The starting design was a 117-residue nanobody (VHH) modelled against a STAS domain-containing protein from Streptosporangiaceae. All structures and binding outcomes described here were computed, not measured.

Target sequence: MRATVRRRRITACADPQGFCIEGDLDRISLPALTLALASMSNSADIHVDLSGLVFIDVGGLRALVTAAARLEGDHSLILRSAPPQTRRLLDLTGWCSAPGLTLGG

Starting design: QLQLVESGGGLVQAGGSLRLSCTASGSADVMGWFRQGPGKEREFVAVIRVSDGATYYVDSVKGRFTISRDNAKNTLYLQMNSLKSEDTAVYYCAAVREEDGVFQEYWGKGTRVTVSS

Here is the predicted structure of the unmutated complex.
């Protein structure tokens, strides 16, 4: 029997270019994140508002890191309002210095 | 609602080629291919951004697979060359479209590709 898939919502924002993630981030979020990030310009910083994030695990963090690594040039994925659990996972995994990823406010 | 219909899957010998098609009922912002092999998670294969044609591939298919799109037909293609047994999977067409500020994702039902030795 298949478990209920946790809901997430990705909303587009302009100025700065980016999106908001609400709900849960885990390994099954990677396809949706990949598609959403690919819709944005690689030549600009992309802001991700995490204030609505309810849950994140290692798989969800890996999805963010993987998506950020696909960005080209000197631009980065800027994580805004990252909750303490997200910051703690970044410290434990050592991914806070991942290419193309920046912690903001 | 955006509908995606894949075709072109089948049985092919290692080293062979296949071309997958995905016809969409309307436009999308990004289209792409994902695949799910036996006992595995669905994985990224390739995506194309519709606005400028930018493409991204998973490393394991670079140089062998080419994603492309015919804008007039709303049809996405995946040309798969030099096929290997590890390419055996159900291939899913995927798209995202921004609707009222929300990224809506759409998926096809998949087309099966089997690569035999």
């Amino acid at each position: 029997m298949r478990a209920t898939v946790r809901r997430r919502r990705i909303t587009a924002c302009a100025d700065p270019q980016g999106f908001c993630i609400e709900g849960d981030l885990d390994r099954i979020s990677l396809p949706a994140l990949t598609l959403a990030l690919a819709s944005m310009s690689n030549s600009a910083d992309i802001h991700v508002d995490l204030s609505g994030l309810v849950f994140i695990d290692v798989g969800g963090l890996r999805a963010l890191v993987t998506a950020a690594a696909r960005l080209e040039g000197d631009h980065s994925l800027i994580l805004r309002s990252a909750p303490p659990q997200t910051r703690r996972l970044l410290d434990l995994t050592g991914w806070c210095s991942a290419p193309g990823l920046t912690l903001g406010g | 609602q955006l509908q995606l219909v894949e075709s072109g899957g089948g049985l092919v010998q290692a080293g062979g080629s296949l071309r997958l098609s995905c016809t969409a009922s309307g436009s999308a912002d990004v289209m792409g291919w994902f695949r799910q092999g036996p006992g595995k998670e669905r994985e990224f294969v390739a995506v194309i951004r519709v606005s400028d044609g930018a493409t991204y591939y998973v490393d394991s298919v670079k140089g062998r697979f080419t994603i492309s799109r015919d804008n007039a037909k709303n049809t996405l293609y995946l040309q798969m060359n030099s096929l290997k047994s590890e390419d055996t999977a159900v291939y899913y067409c995927a798209a995202v479209r921004e609707e009222d500020g929300v990224f809506q994702e759409y998926w096809g039902k998949g087309t099966r590709v089997t690569v035999s030795s």

Residues are numbered sequentially along each chain, without an antibody numbering scheme. The binder's CDR3 loop lay along a target strand, with G101 and F103 forming backbone hydrogen bonds to target A12 and I10, respectively. Binder V30, F34, F44, A94, V96 and W107 covered the target helix spanning P31 to S39, and binder R49 and Y56 reached the loop beyond it. Each variant was compared with its parent, the best design up to that point.

## Variant 1: F103H

Binder F103, replaced here by histidine, rested against target I10, T11, A12, A36 and M40. The binder carrying F103H was predicted to underperform the parent by a wide margin. It could not be placed reliably on the target. A smaller, more polar ring probably suited this largely nonpolar site poorly.

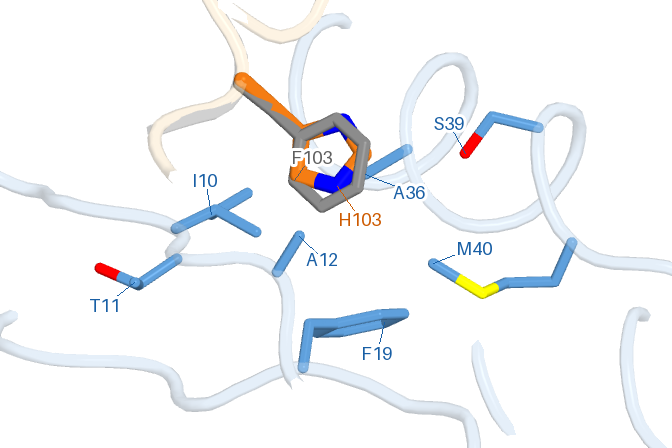
F103H beside target I10, A12, A36 and M40, with the old side chain in gray, the new one in orange and target residues in blue. Throughout, dashed lines are the polar contacts of just the one model drawn; the description keeps to bonds found in a majority of the models.

## Variant 2: R49M

In CDR2, binder R49 hydrogen-bonded to the backbone of target A38 and M40 and lay against S39. Given R49M, the variant was expected to fall far short of the parent. No dependable binding pose emerged. Methionine cannot donate side-chain hydrogen bonds to the carbonyls exposed at a helix end, and apparently offered nothing in exchange.

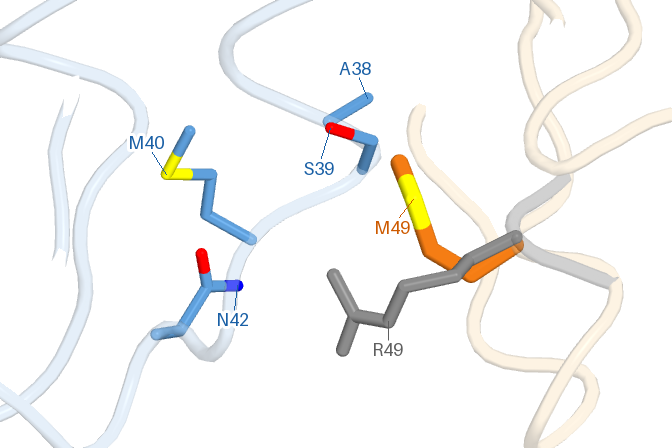
R49M, superimposed on the parent's pose, with target A38, S39, M40 and N42.

## Variant 3: R49L

Leucine replaced the same arginine, which contacted target A38, S39 and M40. With R49L present, the binder's hold was predicted to loosen sharply. Its position on the target was uncertain, suggesting that a short, branched hydrocarbon could not make up for arginine's polar contacts.

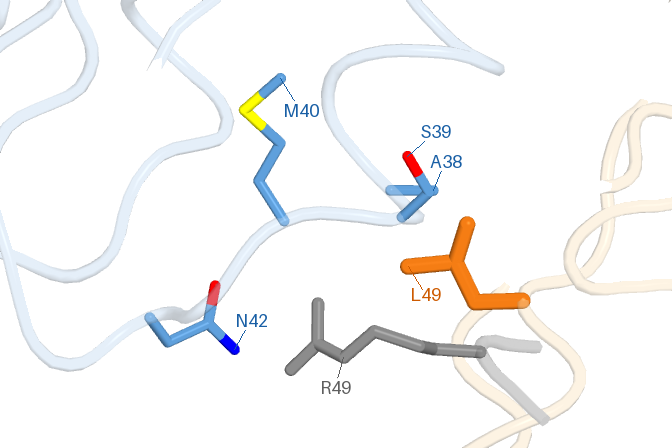
R49L with target A38, S39, M40 and N42.

## Variant 4: R49K

R49K put another positive residue in place of the arginine bonded to target A38 and M40. This variant underperformed the parent in predicted binding. Lysine only grazed target A38 through S41. Charge alone therefore seemed insufficient, perhaps because an amine cannot bridge backbone carbonyls as the broad guanidinium group does.

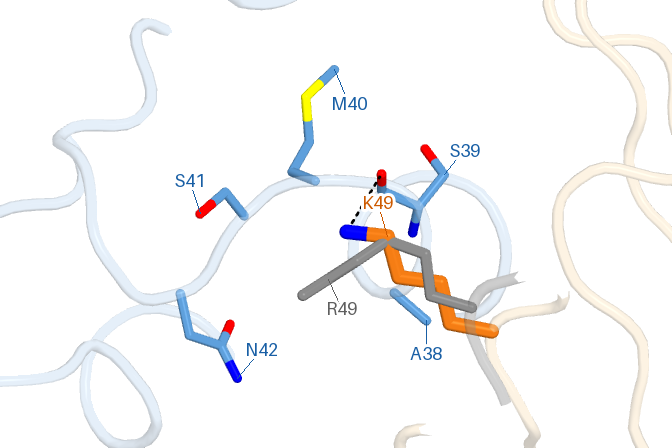
R49K with target residues A38 through N42.

## Variant 5: V102N

Binder V102, in CDR3, made only glancing contact with target R9, I10 and T11. Given V102N, binding was expected to be far weaker than the parent's. No reliable pose was obtained. Valine's light contacts did not explain so large an effect, although its preference for extended backbone may have helped shape the loop.

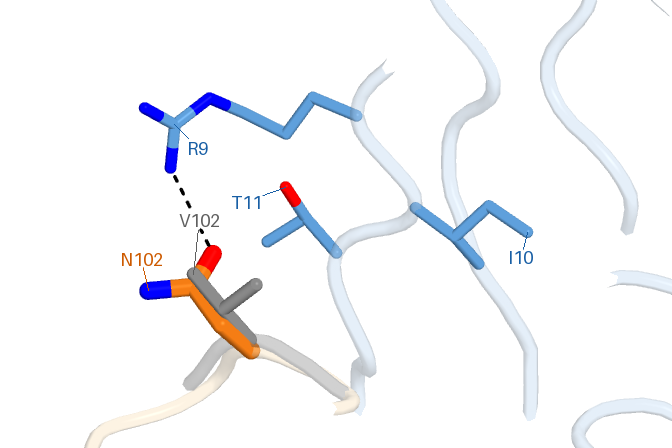
V102N with target R9, I10 and T11.

## Variant 6: V30I

Binder V30, in CDR1, sat against A38 and S39 of the target helix. With V30I, the modelled hold loosened greatly. The complex had no well-defined arrangement, possibly because there was little room for an extra methyl group so close to the helix.

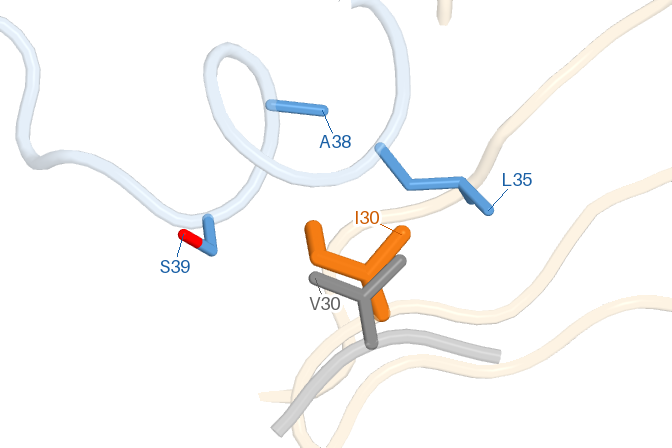
V30I with target L35, A38 and S39.

## Variant 7: D29L

The neighbouring binder residue, D29, only brushed target S39. The binder carrying D29L was predicted to outperform the parent. Leucine settled against S39, and binder E105 gained contact with target A32. Replacing a carboxylate with a nonpolar group may have lowered the cost of excluding water here. D29L was carried forward.

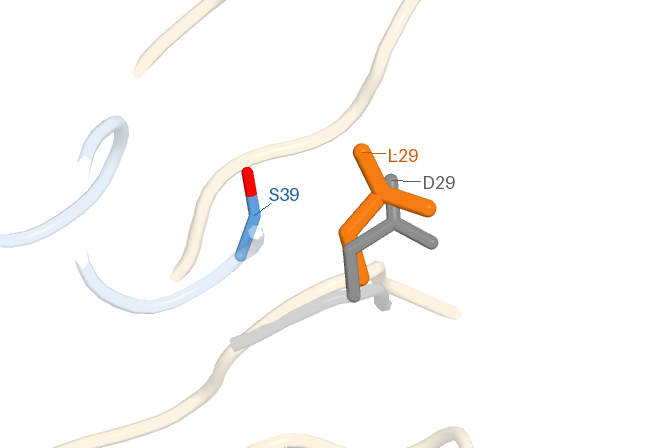
D29L with target S39.

## Variant 8: V30S

On the D29L parent, serine replaced the valine that touched target A38 and S39. Given V30S, the variant was expected to surpass the parent. Serine kept the S39 contact and hydrogen-bonded to the backbone of target L35, suggesting that a small polar group suited this spot. Binder Y56 gained contact with target R70, and binder E105 bonded to the backbone of target A32. Binder F44, Y56 and A94 lost contact with target R70, L71 and L35, respectively. D29L/V30S became the parent.

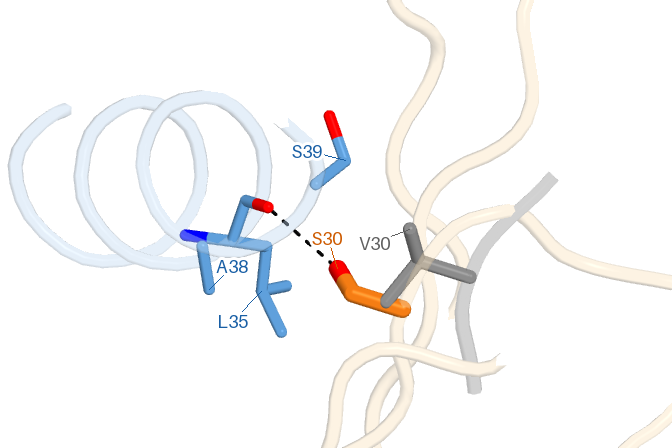
V30S with target L35, A38 and S39.

## Variant 9: R49H

Binder R49 still bonded to the backbone of target A38 and M40. With R49H present, the hold was predicted to loosen markedly. Histidine touched target S39 and bonded to its backbone instead. Binder Y56 lost target R70, F103 lost target T11, and E105 lost its bond to target A32, so the shorter side chain may have shifted the wider interface.

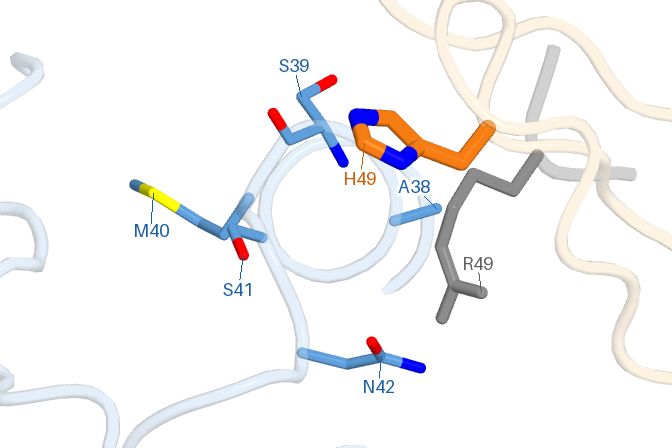
R49H with target residues A38 through N42.

## Variant 10: G101Y

Binder G101 paired with target A12 through a backbone hydrogen bond. The binder carrying G101Y roughly matched the parent in predicted binding and was not retained. The bond persisted and the ring added no contacts, probably because it pointed away from the target.

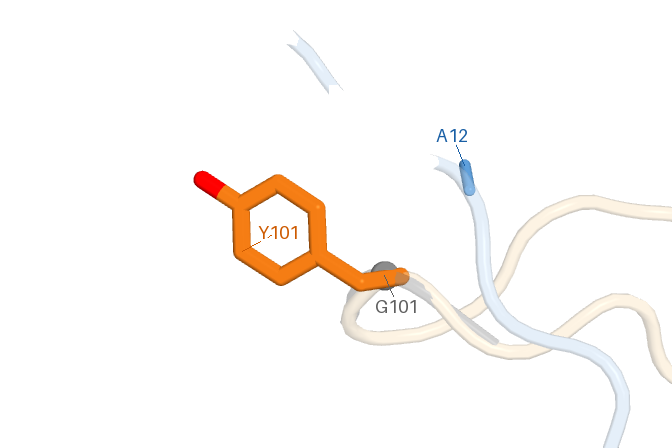
G101Y with target A12.

## Variant 11: G101N

Asparagine next replaced the glycine paired with target A12. Given G101N, the variant was expected to bind about as well as the parent, which remained in place. The same bond formed, consistent with a position that contributed mainly through its backbone.

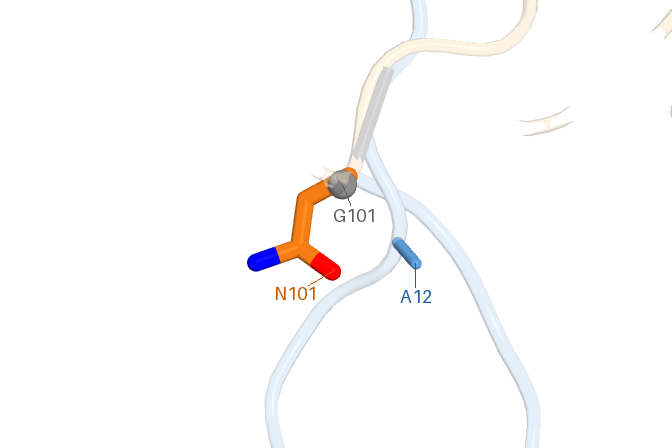
G101N with target A12.

## Variant 12: E105P

Binder E105, late in CDR3, formed a salt bridge with target R8 and both touched target A32 and bonded to its backbone. With E105P, the hold was predicted to tighten. Proline kept only the packing against A32, so the contacts did not explain the gain. Its ring may have stiffened the loop in a suitable shape. D29L/V30S/E105P became the parent.

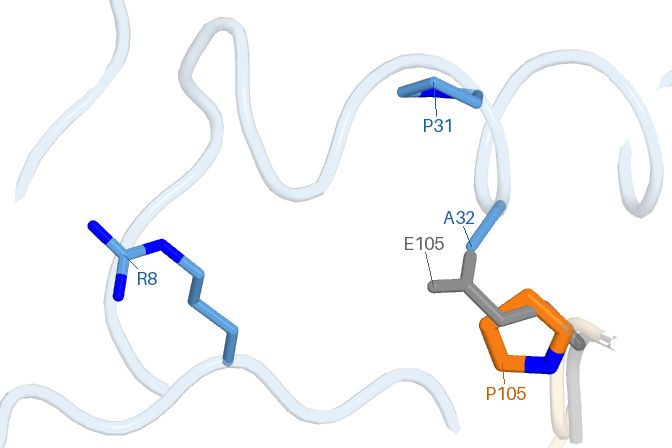
E105P with target R8, P31 and A32.

## Variant 13: F103H

In this parent, binder F103 contacted target F19 as well as I10, T11, A12, A36 and M40. The binder carrying F103H was predicted to underperform it severely. Histidine kept the backbone bond to target I10 but lost F19 and M40, suggesting that packing against these hydrophobic residues mattered.

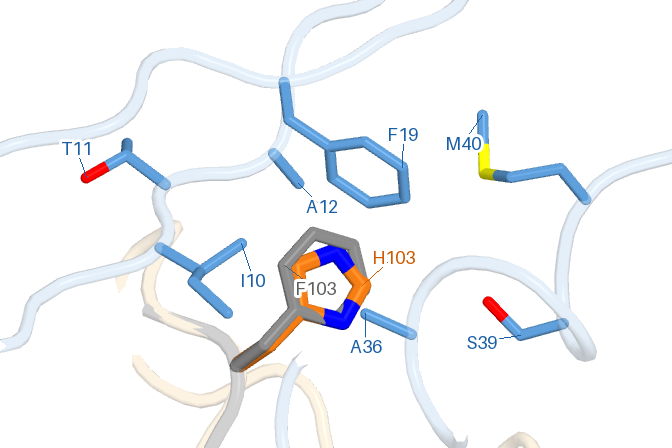
F103H with target I10, A12, F19, A36 and M40.

## Variant 14: R49Y

Binder R49 now bonded to target N42 in addition to its contacts with A38, S39 and M40. Given R49Y, the variant was expected to roughly equal the parent. Tyrosine lost arginine's hydrogen bonds and leaned on target A38 and R70. Binder V50 gained a backbone bond to target A38 and contact with S39, and binder S30 reached A38. Binder F34, V47 and Y56 lost interactions with target T34, A38 and N42, respectively. The gains apparently balanced the losses, and R49 was kept.

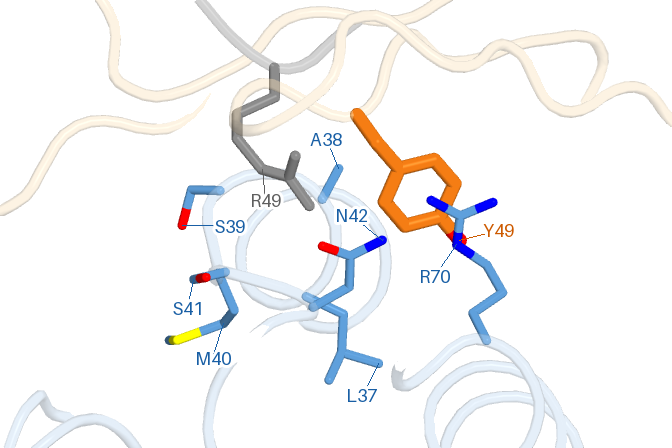
R49Y with target L37 through N42 and R70.

## Variant 15: R49I

Isoleucine replaced the arginine bonded to target A38, M40 and N42. With R49I present, the computed hold loosened greatly. Isoleucine touched target A38 and S39 without hydrogen bonding, and binder F103 lost target T11. Unlike tyrosine, it seemed to bring too little compensating contact.

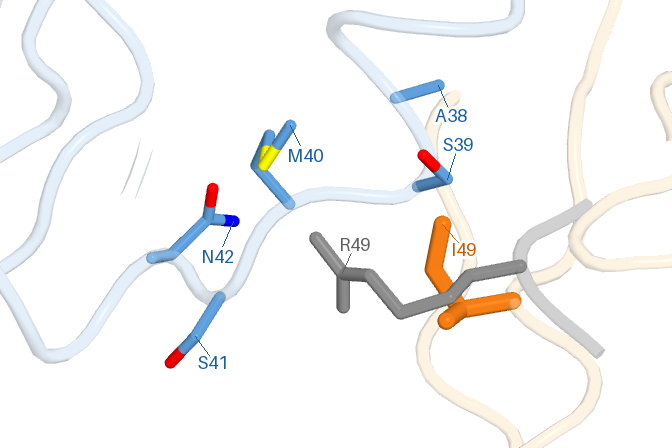
R49I with target residues A38 through N42.

## Variant 16: F103K

F103K replaced the ring lodged among target I10, A12, F19, A36 and M40. This variant was predicted to bind far less well than the parent. It had no trustworthy pose, plausibly because burying a charged amine among nonpolar side chains is costly.

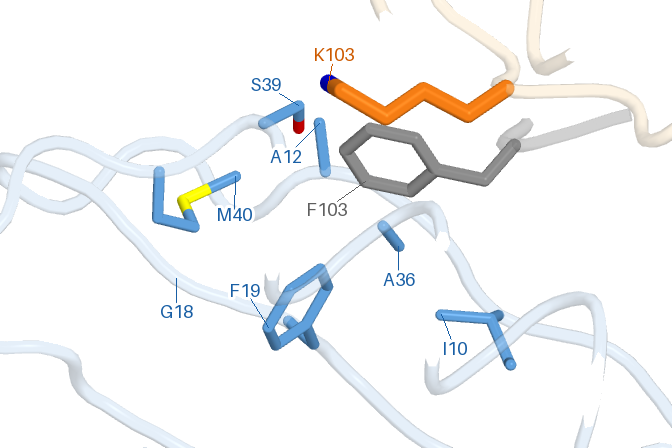
F103K, superimposed on the parent's pose, with target I10, A12, F19, A36 and M40.

## Variant 17: R49D

Aspartate reversed the charge of the binder residue bonded to target A38, M40 and N42. Given R49D, the variant was expected to fall far short of the parent. Aspartate touched only target S39, while binder Y56 gained target A38 and binder V102 lost target R9. A short, negative side chain was probably a poor partner for the carbonyls at the helix end.

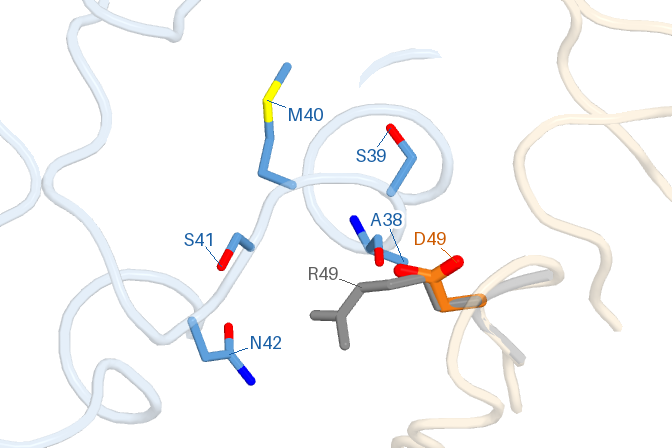
R49D with target residues A38 through N42.

## Final design and target preferences

The best design was D29L/V30S/E105P, which had a confidently modelled interface and was predicted to bind far better than the starting design.

Final sequence: QLQLVESGGGLVQAGGSLRLSCTASGSALSMGWFRQGPGKEREFVAVIRVSDGATYYVDSVKGRFTISRDNAKNTLYLQMNSLKSEDTAVYYCAAVREEDGVFQPYWGKGTRVTVSS

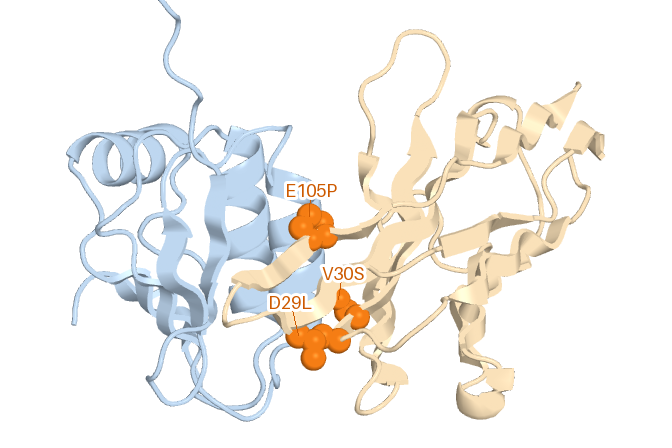
The final complex, with the target in pale blue, the binder in pale orange and the side chains of D29L/V30S/E105P as orange spheres.

The predictions favored a binder that paired CDR3 with the target strand at I10 and A12 while covering the adjacent helix with nonpolar residues, including binder F34, F44, V96 and W107, which were not varied. At binder position 103 they favored phenylalanine, packed between strand and helix, and strongly disfavored histidine and lysine. Valine was much preferred to asparagine at 102, whereas 101 accepted tyrosine or asparagine with its backbone bond intact. Proline at 105 was preferred to a salt-bridging glutamate.

At the end of the target helix, the predictions favored arginine at binder position 49 for its apparent ability to bond with exposed backbone, with tyrosine a comparable alternative that made different contacts. Lysine fared worse there, and methionine, leucine, isoleucine, histidine and aspartate much worse. Nearby, they favored nonpolar leucine over aspartate at binder position 29 and a small, hydrogen-bonding serine at 30, where the bulkier isoleucine was best avoided.